Interviewer: The target is a bacterial CopG family transcriptional regulator: MTTSVNTTKVYDEIIEFIAAGTTPQSVIDFKLSDAAKDRLEDLVYRAKTEGLTGSDQRELDHFLTLEHIMLLAKVKARQYISAE

The starting design is a 93-residue minibinder: MNFKKNKKVSWIDIFLLRHAAKAYISMYRNGQISFEQMLLYIKYAFLDFLRSYYGEEEVKKYIKFFEEEAKKFSKPEEAWNLIEKLIEEIKNQ

In silico complex, binder last:
């Protein structure tokens, strides 16, 4: 087993969710796991108090971009369900 | 409203709710969604937050309250202020 894959990023759950295939309802229902939320809380807290550097800053930036995409996707998913 | 929570409110769930509400308000201001859609989507974000902490009966009562207050709204700031008020009430339970 290689060790590089055990450094799970907070946005990995979003990527895996998308890659596995979605339905409008599954997009609407998507939530981060508690473990991902704990990691995110740590990143956000450190960003606000001491600043982040290197890969931690990139991880947070990537997550916020993907979260915004998910918010837009949820809007579209609800429109698809409402249209029919 | 004084309902019994399932667990203590986490700071990150509040952060995510605030992030979503800001995004929907921005979409409204940019002309991407209507005011009514903005209110609906903020309500759904609040619903998702509530389901982490309450059972279905309590969630329904909170959502009904949000819906009744939102009927009076004409500006996005009113929706934001209600969400902030409810967050503070829930944190203090």
């Amino acid at each position: 087993m290689t060790t590089s894959v055990n450094t799970t990023k907070v946005y990995d759950e979003i990527i895996e969710f998308i890659a596995a295939g979605t339905t409008p309802q599954s997009v609407i229902d998507f939530k981060l796991s508690d473990a991902a939320k704990d990691r995110l809380e740590d990143l956000v807290y450190r960003a606000k108090t001491e600043g982040l550097t290197g890969s931690d800053q990139r991880e947070l930036d990537h997550f916020l971009t993907l979260e915004h995409i998910m918010l837009l996707a949820k809007v579209k998913a609800r429109q698809y369900i409402s249209a029919e | 409203m004084n309902f019994k929570k399932n667990k203590k409110v986490s700071w990150i769930d509040i952060f995510l709710l605030r992030h979503a509400a800001k995004a929907y308000i921005s979409m409204y201001r940019n002309g991407q969604i209507s005011f009514e859609q903005m209110l609906l989507y903020i309500k759904y974000a609040f619903l998702d937050f509530l389901r982490s902490y309450y059972g279905e009966e309590e969630v329904k009562k909170y959502i009904k309250f949000f819906e009744e207050e939102a009927k009076k709204f004409s500006k996005p700031e009113e929706a934001w202020n209600l969400i902030e008020k409810l967050i503070e009430e829930i944190k203090n339970q």

Where do they meet?

Designer: Mostly along the target's helices. The binder's first helix runs from a charged patch around target Lys37 and Glu41 across nonpolar Val44, Leu64 and Leu71. Its second helix reaches target Val75, Arg78 and Lys31. Every structure and binding effect here is computed, not measured. Each round alters the best binder so far, the template, so changed residues are always the binder's and their partners the target's.

Interviewer: In the first helix, Leu16 rests against target Leu40 and Phe63; in the second, Asp48 grazes Ile28 and Lys31. Would Leu16Ile with Asp48Arg make binding worse or better?

Designer: Far worse, by prediction. No reliable bound arrangement emerges, so there are no contacts to explain why.

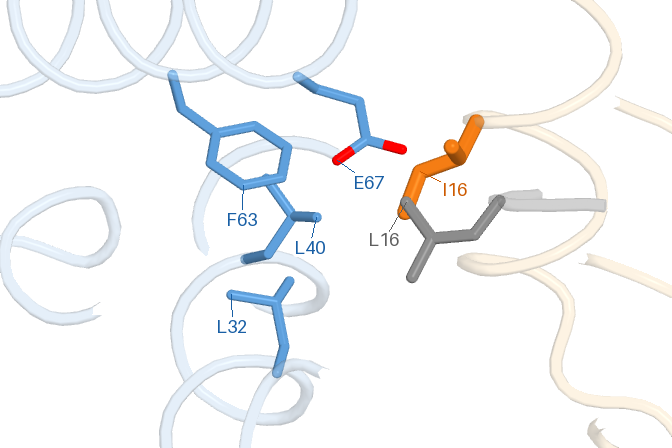
Leu16Ile, with the old side chain gray, the new one orange, and target Leu32, Leu40, Phe63 and Glu67 blue. Here and below, any dashes link polar atoms that lie close in one sampled model; the text counts only contacts that most of the models share.

Interviewer: Second-helix Gln37 brushes target Gln79. How does Gln37Asn, with Asp48Tyr, alter recognition?

Designer: Predicted recognition worsens. Asn37 has no steady partner, Tyr48 leans on Lys74, and binder Ile12 loses Lys37. The added ring may disturb the fit.

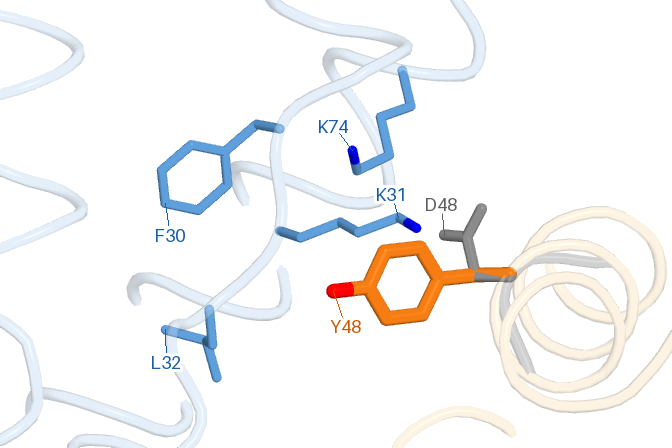
Asp48Tyr near target Phe30, Lys31 and Lys74, with the old binder laid onto the new pose.

Interviewer: First-helix Ile12 sits against target Lys37, Leu40 and Glu41, and second-helix Tyr44 against Arg78. If the template acquires Ile12Asn and Tyr44Gln, which way does binding move?

Designer: Sharply downward, in the prediction. Asn12 hydrogen-bonds to the Lys37 backbone but gives up Leu40, and Gln44 hardly reaches Arg78. Lost nonpolar packing at either position could be responsible.

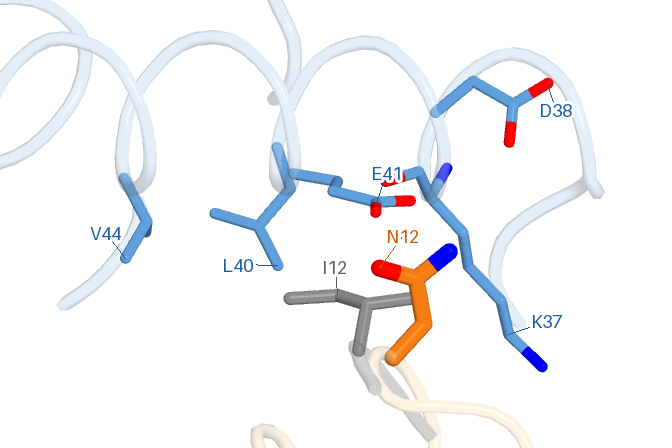
Ile12Asn among target Lys37, Leu40, Glu41 and Val44.

Interviewer: First-helix Tyr24 covers target Leu71 and Val75. Would Tyr24Ile with Ile12Lys be worse or better?

Designer: Far worse, as modelled. Lys12 forms salt bridges with Asp38 and Glu41 but leaves Leu40, while Ile24 keeps only Leu71. The new charge pairs apparently cannot repay the lost packing.

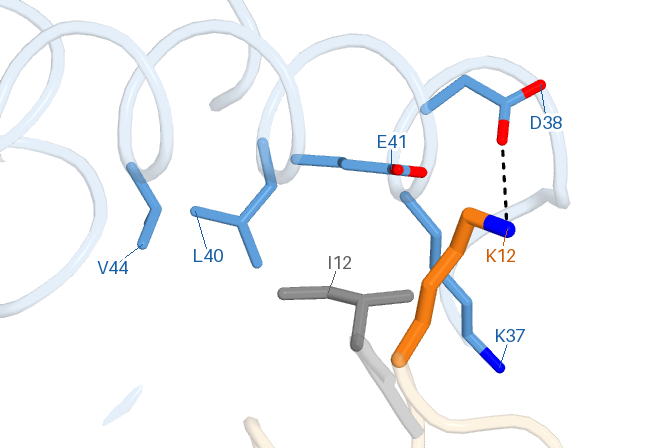
Ile12Lys beside target Asp38, Leu40 and Glu41.

Interviewer: How does recognition respond to Ile12Lys with Leu16Glu, replacing both residues that touch target Leu40?

Designer: It is predicted to worsen greatly. The binder finds no dependable placement, so I can only suspect that charges suit this nonpolar spot poorly.

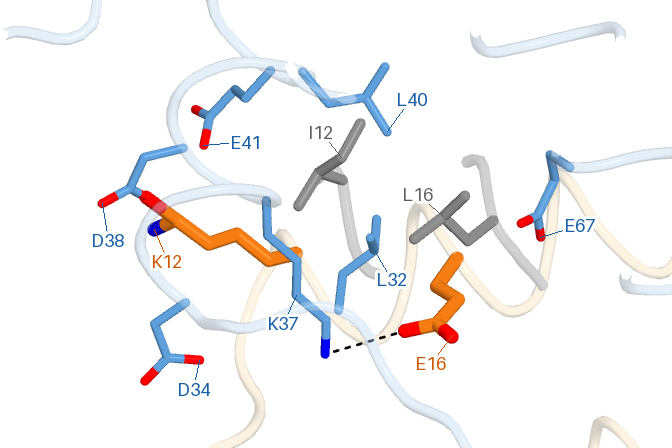
Ile12Lys and Leu16Glu near target Lys37, Leu40, Glu41 and Glu67.

Interviewer: Ser10, in the loop before the first helix, has no steady partner, and Phe15, within that helix, touches target Val44. Where would Ser10Arg and Phe15Trp send binding?

Designer: Upward, by prediction, and both enter the template. Arg10 forms salt bridges with Asp34, Asp38 and Glu41, while Trp15 spans Val44 and Leu64. A positive charge facing an acidic cluster and a broader ring over nonpolar surface could both contribute.

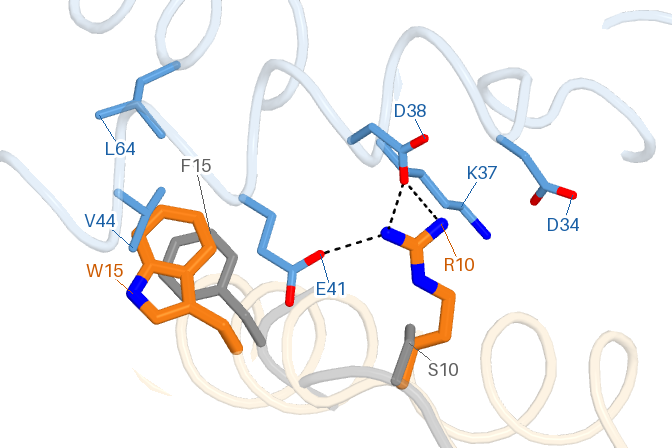
Ser10Arg and Phe15Trp with target Asp34, Asp38, Glu41, Val44 and Leu64.

Interviewer: First-helix Trp11 now hydrogen-bonds to target Glu41 and lies against Val44 and Tyr45, while Asp48 pairs with Arg78. Would Trp11Leu with Asp48Trp hurt or help?

Designer: Predicted binding is far worse. Leu11 has no steady contact, and Trp48 trades the salt bridge for packing against Leu71 and Lys74. Binder Ala20 loses Leu71, so bulk at 48 may be unsettling nearby contacts.

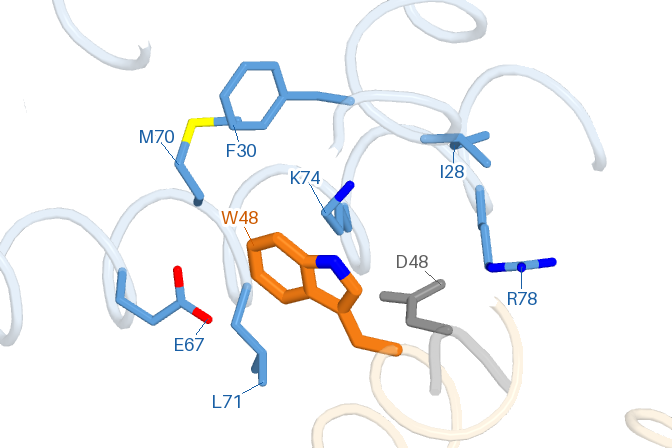
Asp48Trp near target Leu71, Lys74 and Arg78.

Interviewer: First-helix Asp13 forms a salt bridge with target Lys37, and second-helix Arg51 with Asp29. How do Asp13Tyr and Arg51Tyr affect recognition?

Designer: Computed recognition worsens greatly. Tyr13 touches Lys37 and hydrogen-bonds to Asp34, but Tyr51 has no steady partner. Both bridges vanish, as does binder Arg10's to Asp34, which plausibly explains the cost.

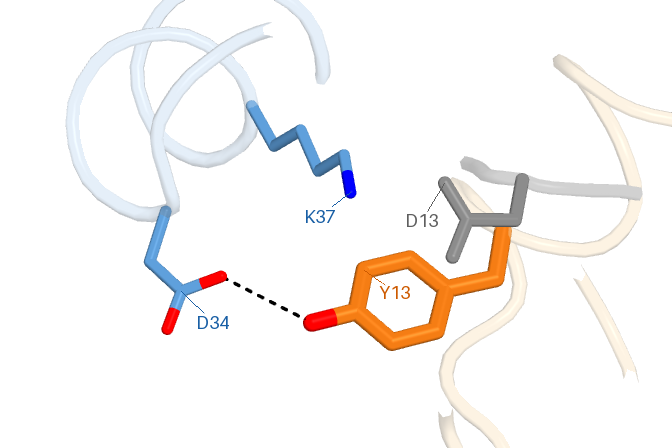
Asp13Tyr beside target Asp34 and Lys37.

Interviewer: Tyr44 rests on target Arg78, which Leu47, a turn along, only skims. Which way would Tyr44Leu and Leu47Glu move binding?

Designer: Probably nowhere; the prediction is about flat, and the template stays. Leu44 contacts Val75 and Arg78, and Glu47 pairs with Arg78. That bridge may only just repay the cost of taking water away from its charges.

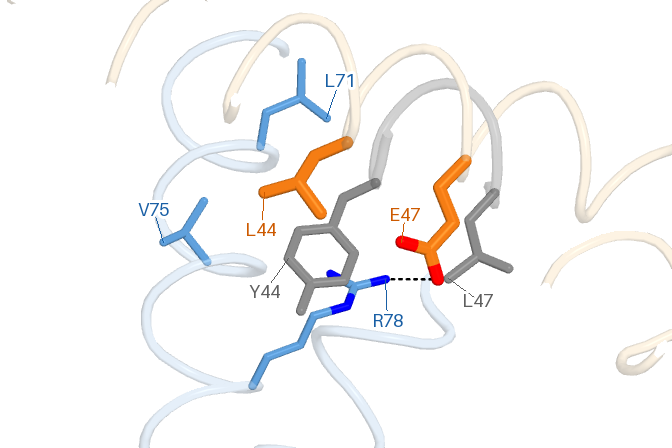
Tyr44Leu and Leu47Glu with target Leu71, Val75 and Arg78.

Interviewer: Would Asp13Tyr with Tyr44Phe, again facing target Lys37 and Arg78, be worse or better?

Designer: Worse, as computed. Phe44 meets Val75 and Arg78, while Tyr13 touches Lys37 without pairing its charge. Binder Arg10 again loses Asp34, suggesting a weakened charged patch.

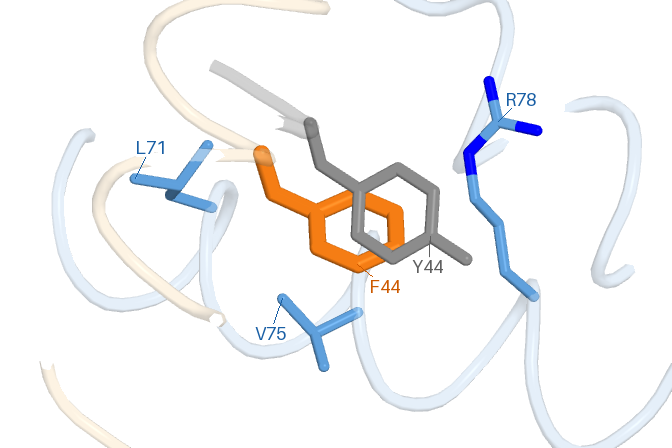
Tyr44Phe against target Leu71, Val75 and Arg78.

Interviewer: Arg10 holds the target's acidic cluster and Asp13 its Lys37. What do Arg10Glu and Asp13Gly do to recognition?

Designer: It worsens in the model. The binder shifts, Glu10 takes over Lys37, and Gly13 makes no steady contact. That replacement bridge seems a poor trade for those surrendered.

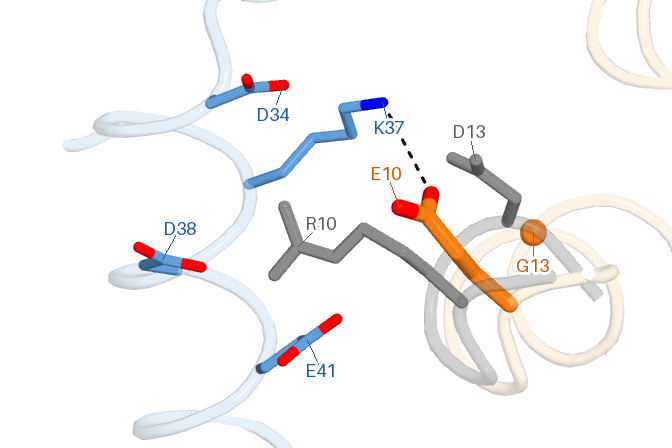
Arg10Glu and Asp13Gly near target Asp34, Lys37, Asp38 and Glu41.

Interviewer: Trp11 covers target Glu41, Val44 and Tyr45; second-helix Ser52 now just grazes Lys31. Where does binding go with Trp11Asn and Ser52Phe?

Designer: It is expected to stay about level, so neither is kept. Asn11 scarcely reaches Glu41, and Phe52 settles against Lys31. Either Trp11 matters less than its contacts suggest, or Phe52 compensates.

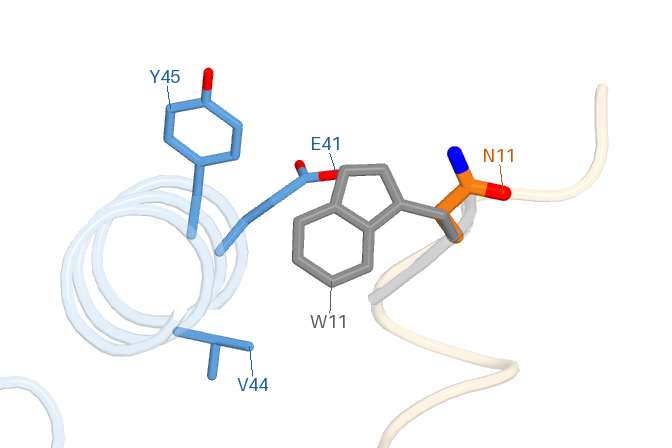
Trp11Asn beside target Glu41, Val44 and Tyr45.

Interviewer: In the first helix, Ala20 touches target Leu71 and Ala23 brushes His68. Would Ala20Val with Ala23Arg make binding worse or better?

Designer: Better, by prediction, and both join the template. Arg23 pairs with Glu67, hydrogen-bonds to the Leu64 backbone and lies along His68, whereas Val20 only skims Glu67 and Leu71. Arginine's reach and charge look the likelier cause, though the changes come together.

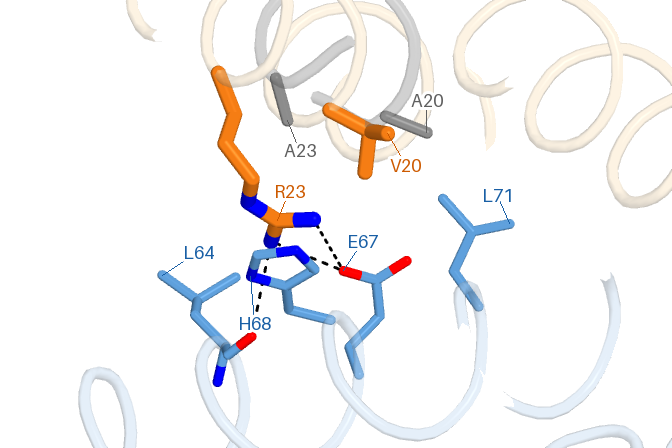
Ala20Val and Ala23Arg with target Leu64, Glu67, His68 and Leu71.

Interviewer: Asp13 still pairs with target Lys37, and first-helix His19 rests on Leu64. How do Asp13Trp and His19Tyr alter recognition?

Designer: Modelled recognition worsens greatly. Trp13 covers Lys37 and Leu40; Tyr19 contacts Leu60 and Leu64 and hydrogen-bonds to Gln57 and Asp61. But the bridges to Lys37, Asp34 and Glu67 disappear, probably outweighing those additions.

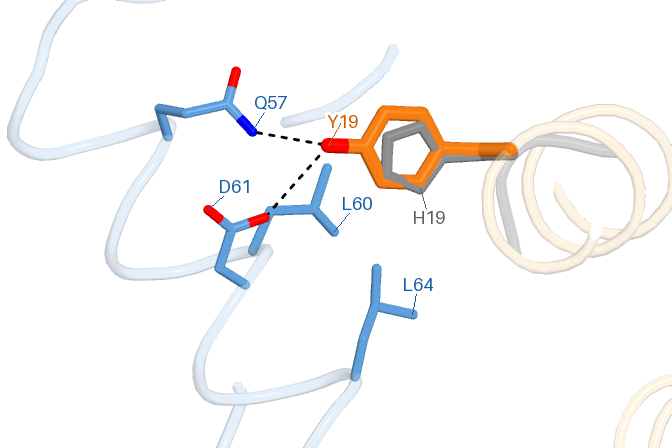
His19Tyr near target Gln57, Leu60, Asp61 and Leu64, with the old binder laid onto the new pose.

Interviewer: Tyr24 now hydrogen-bonds to target His68 and touches Leu71, while Tyr44 lies on Val75 and Arg78. Which direction would Tyr24Gln and Tyr44Glu take binding?

Designer: Upward, the prediction says, and the template takes both. Gln24 only brushes its partners. Glu44 fits against Leu71, Lys74 and Val75 and forms a salt bridge with Arg78. An acid plausibly suits this basic patch, although Gln24's share cannot be separated.

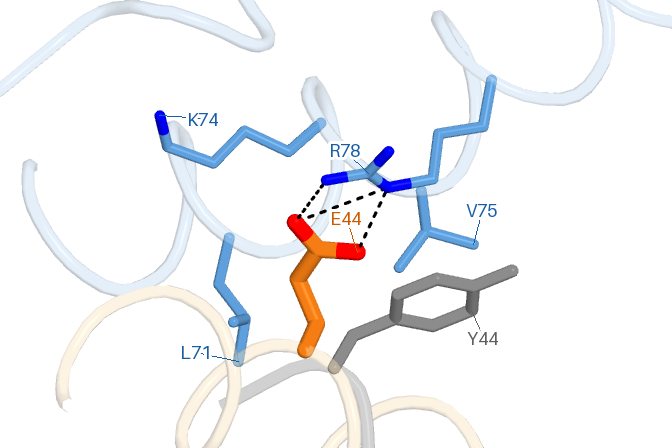
Tyr44Glu among target Leu71, Lys74, Val75 and Arg78.

Interviewer: Ile12 now nestles against target Leu40, Glu41 and Val44, beside Asp13's bridge to Lys37. Would Ile12Glu with Asp13Asn be worse or better?

Designer: Far worse, in the model. Glu12 puts a negative charge beside Glu41, and Asn13 lets go of Lys37. Repulsion, lost packing and the missing bridge probably add up.

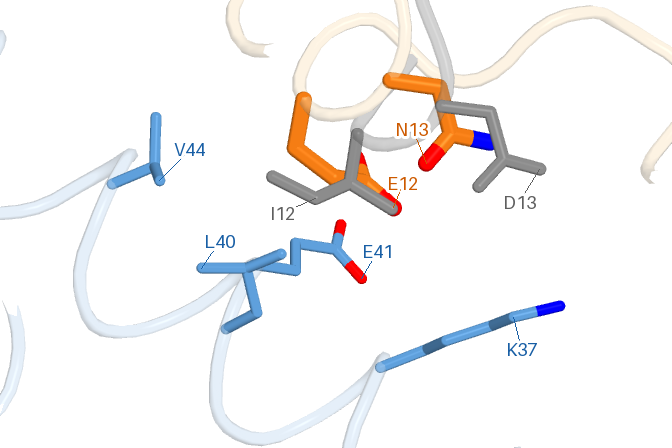
Ile12Glu and Asp13Asn with target Lys37, Leu40, Glu41 and Val44.

Interviewer: How does recognition respond to Asp13Lys and Glu44Gln, replacing the acids paired with target Lys37 and Arg78?

Designer: It is predicted to worsen. Lys13 hardly meets Lys37, and Gln44 keeps its packing but offers Arg78 only a hydrogen bond. Bridges to target Asp34 and Glu67 also go, so poorer charge matching seems likely.

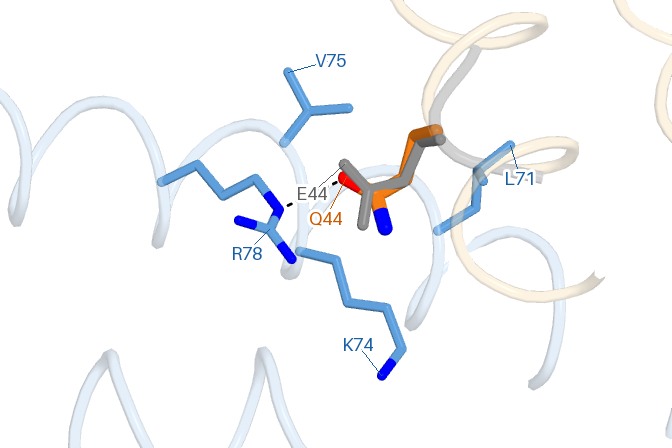
Glu44Gln beside target Leu71, Lys74, Val75 and Arg78.

Interviewer: Val20 skims target Glu67 and Leu71, and Arg51 now hydrogen-bonds to the backbone of Ile28, Asp29 and Phe30. Where would Val20Arg and Arg51Tyr move binding?

Designer: Probably nowhere; predicted binding is similar, and the template stands. Arg20 touches Leu71 and pairs with Glu67, but binder Arg23 loses that partner, and Tyr51 merely grazes Lys31. Gains and losses may cancel.

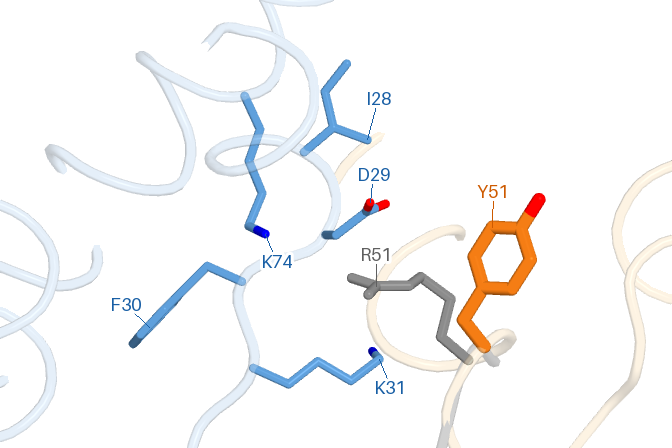
Arg51Tyr near target Ile28, Asp29, Phe30 and Lys31.

Interviewer: The binder's own Leu40, in the second helix, touches target Val75, and Asp48 now pairs with Lys74. Would Leu40Ala with Asp48Ser be worse or better?

Designer: Neither, by prediction, so they are not kept. Both smaller residues scarcely reach their partners, while binder Gln24 and Tyr41 gain packing against Leu71. The old contacts appear dispensable or replaceable.

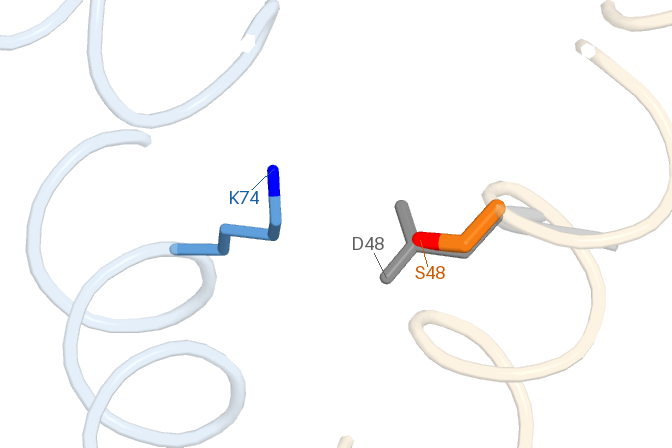
Asp48Ser beside target Lys74.

Interviewer: Which design ranks best overall?

Designer: The one carrying Ser10Arg, Phe15Trp, Ala20Val, Ala23Arg, Tyr24Gln and Tyr44Glu. Its interface is confidently modelled, and its predicted binding is far better than the start's: MNFKKNKKVRWIDIWLLRHVAKRQISMYRNGQISFEQMLLYIKEAFLDFLRSYYGEEEVKKYIKFFEEEAKKFSKPEEAWNLIEKLIEEIKNQ

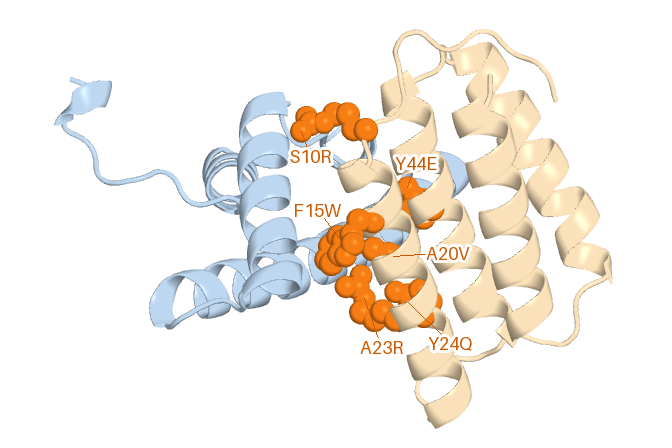
The whole final complex, with the target pale blue, the binder pale orange, and side chains that differ from the start as orange spheres.

Interviewer: What does this target want from a binder?

Designer: The predictions favor nonpolar packing with matched charges around it. For packing, that means isoleucine at binder position 12 against target Leu40 and Val44, and a broad aromatic at 15 across Val44 and Leu64. For charge, they favor arginine at 10 facing Asp34, Asp38 and Glu41, aspartate at 13 for Lys37, arginine at 23 for Glu67, and glutamate at 44 for Arg78.

They disfavor polar or charged residues at binder position 12, replacing Asp13 or Leu16, and large side chains at 48, where small serine is tolerated. Extra aromatic contact tends to fare poorly when it displaces salt bridges. Because the changes all come in pairs, each single-position preference remains an inference.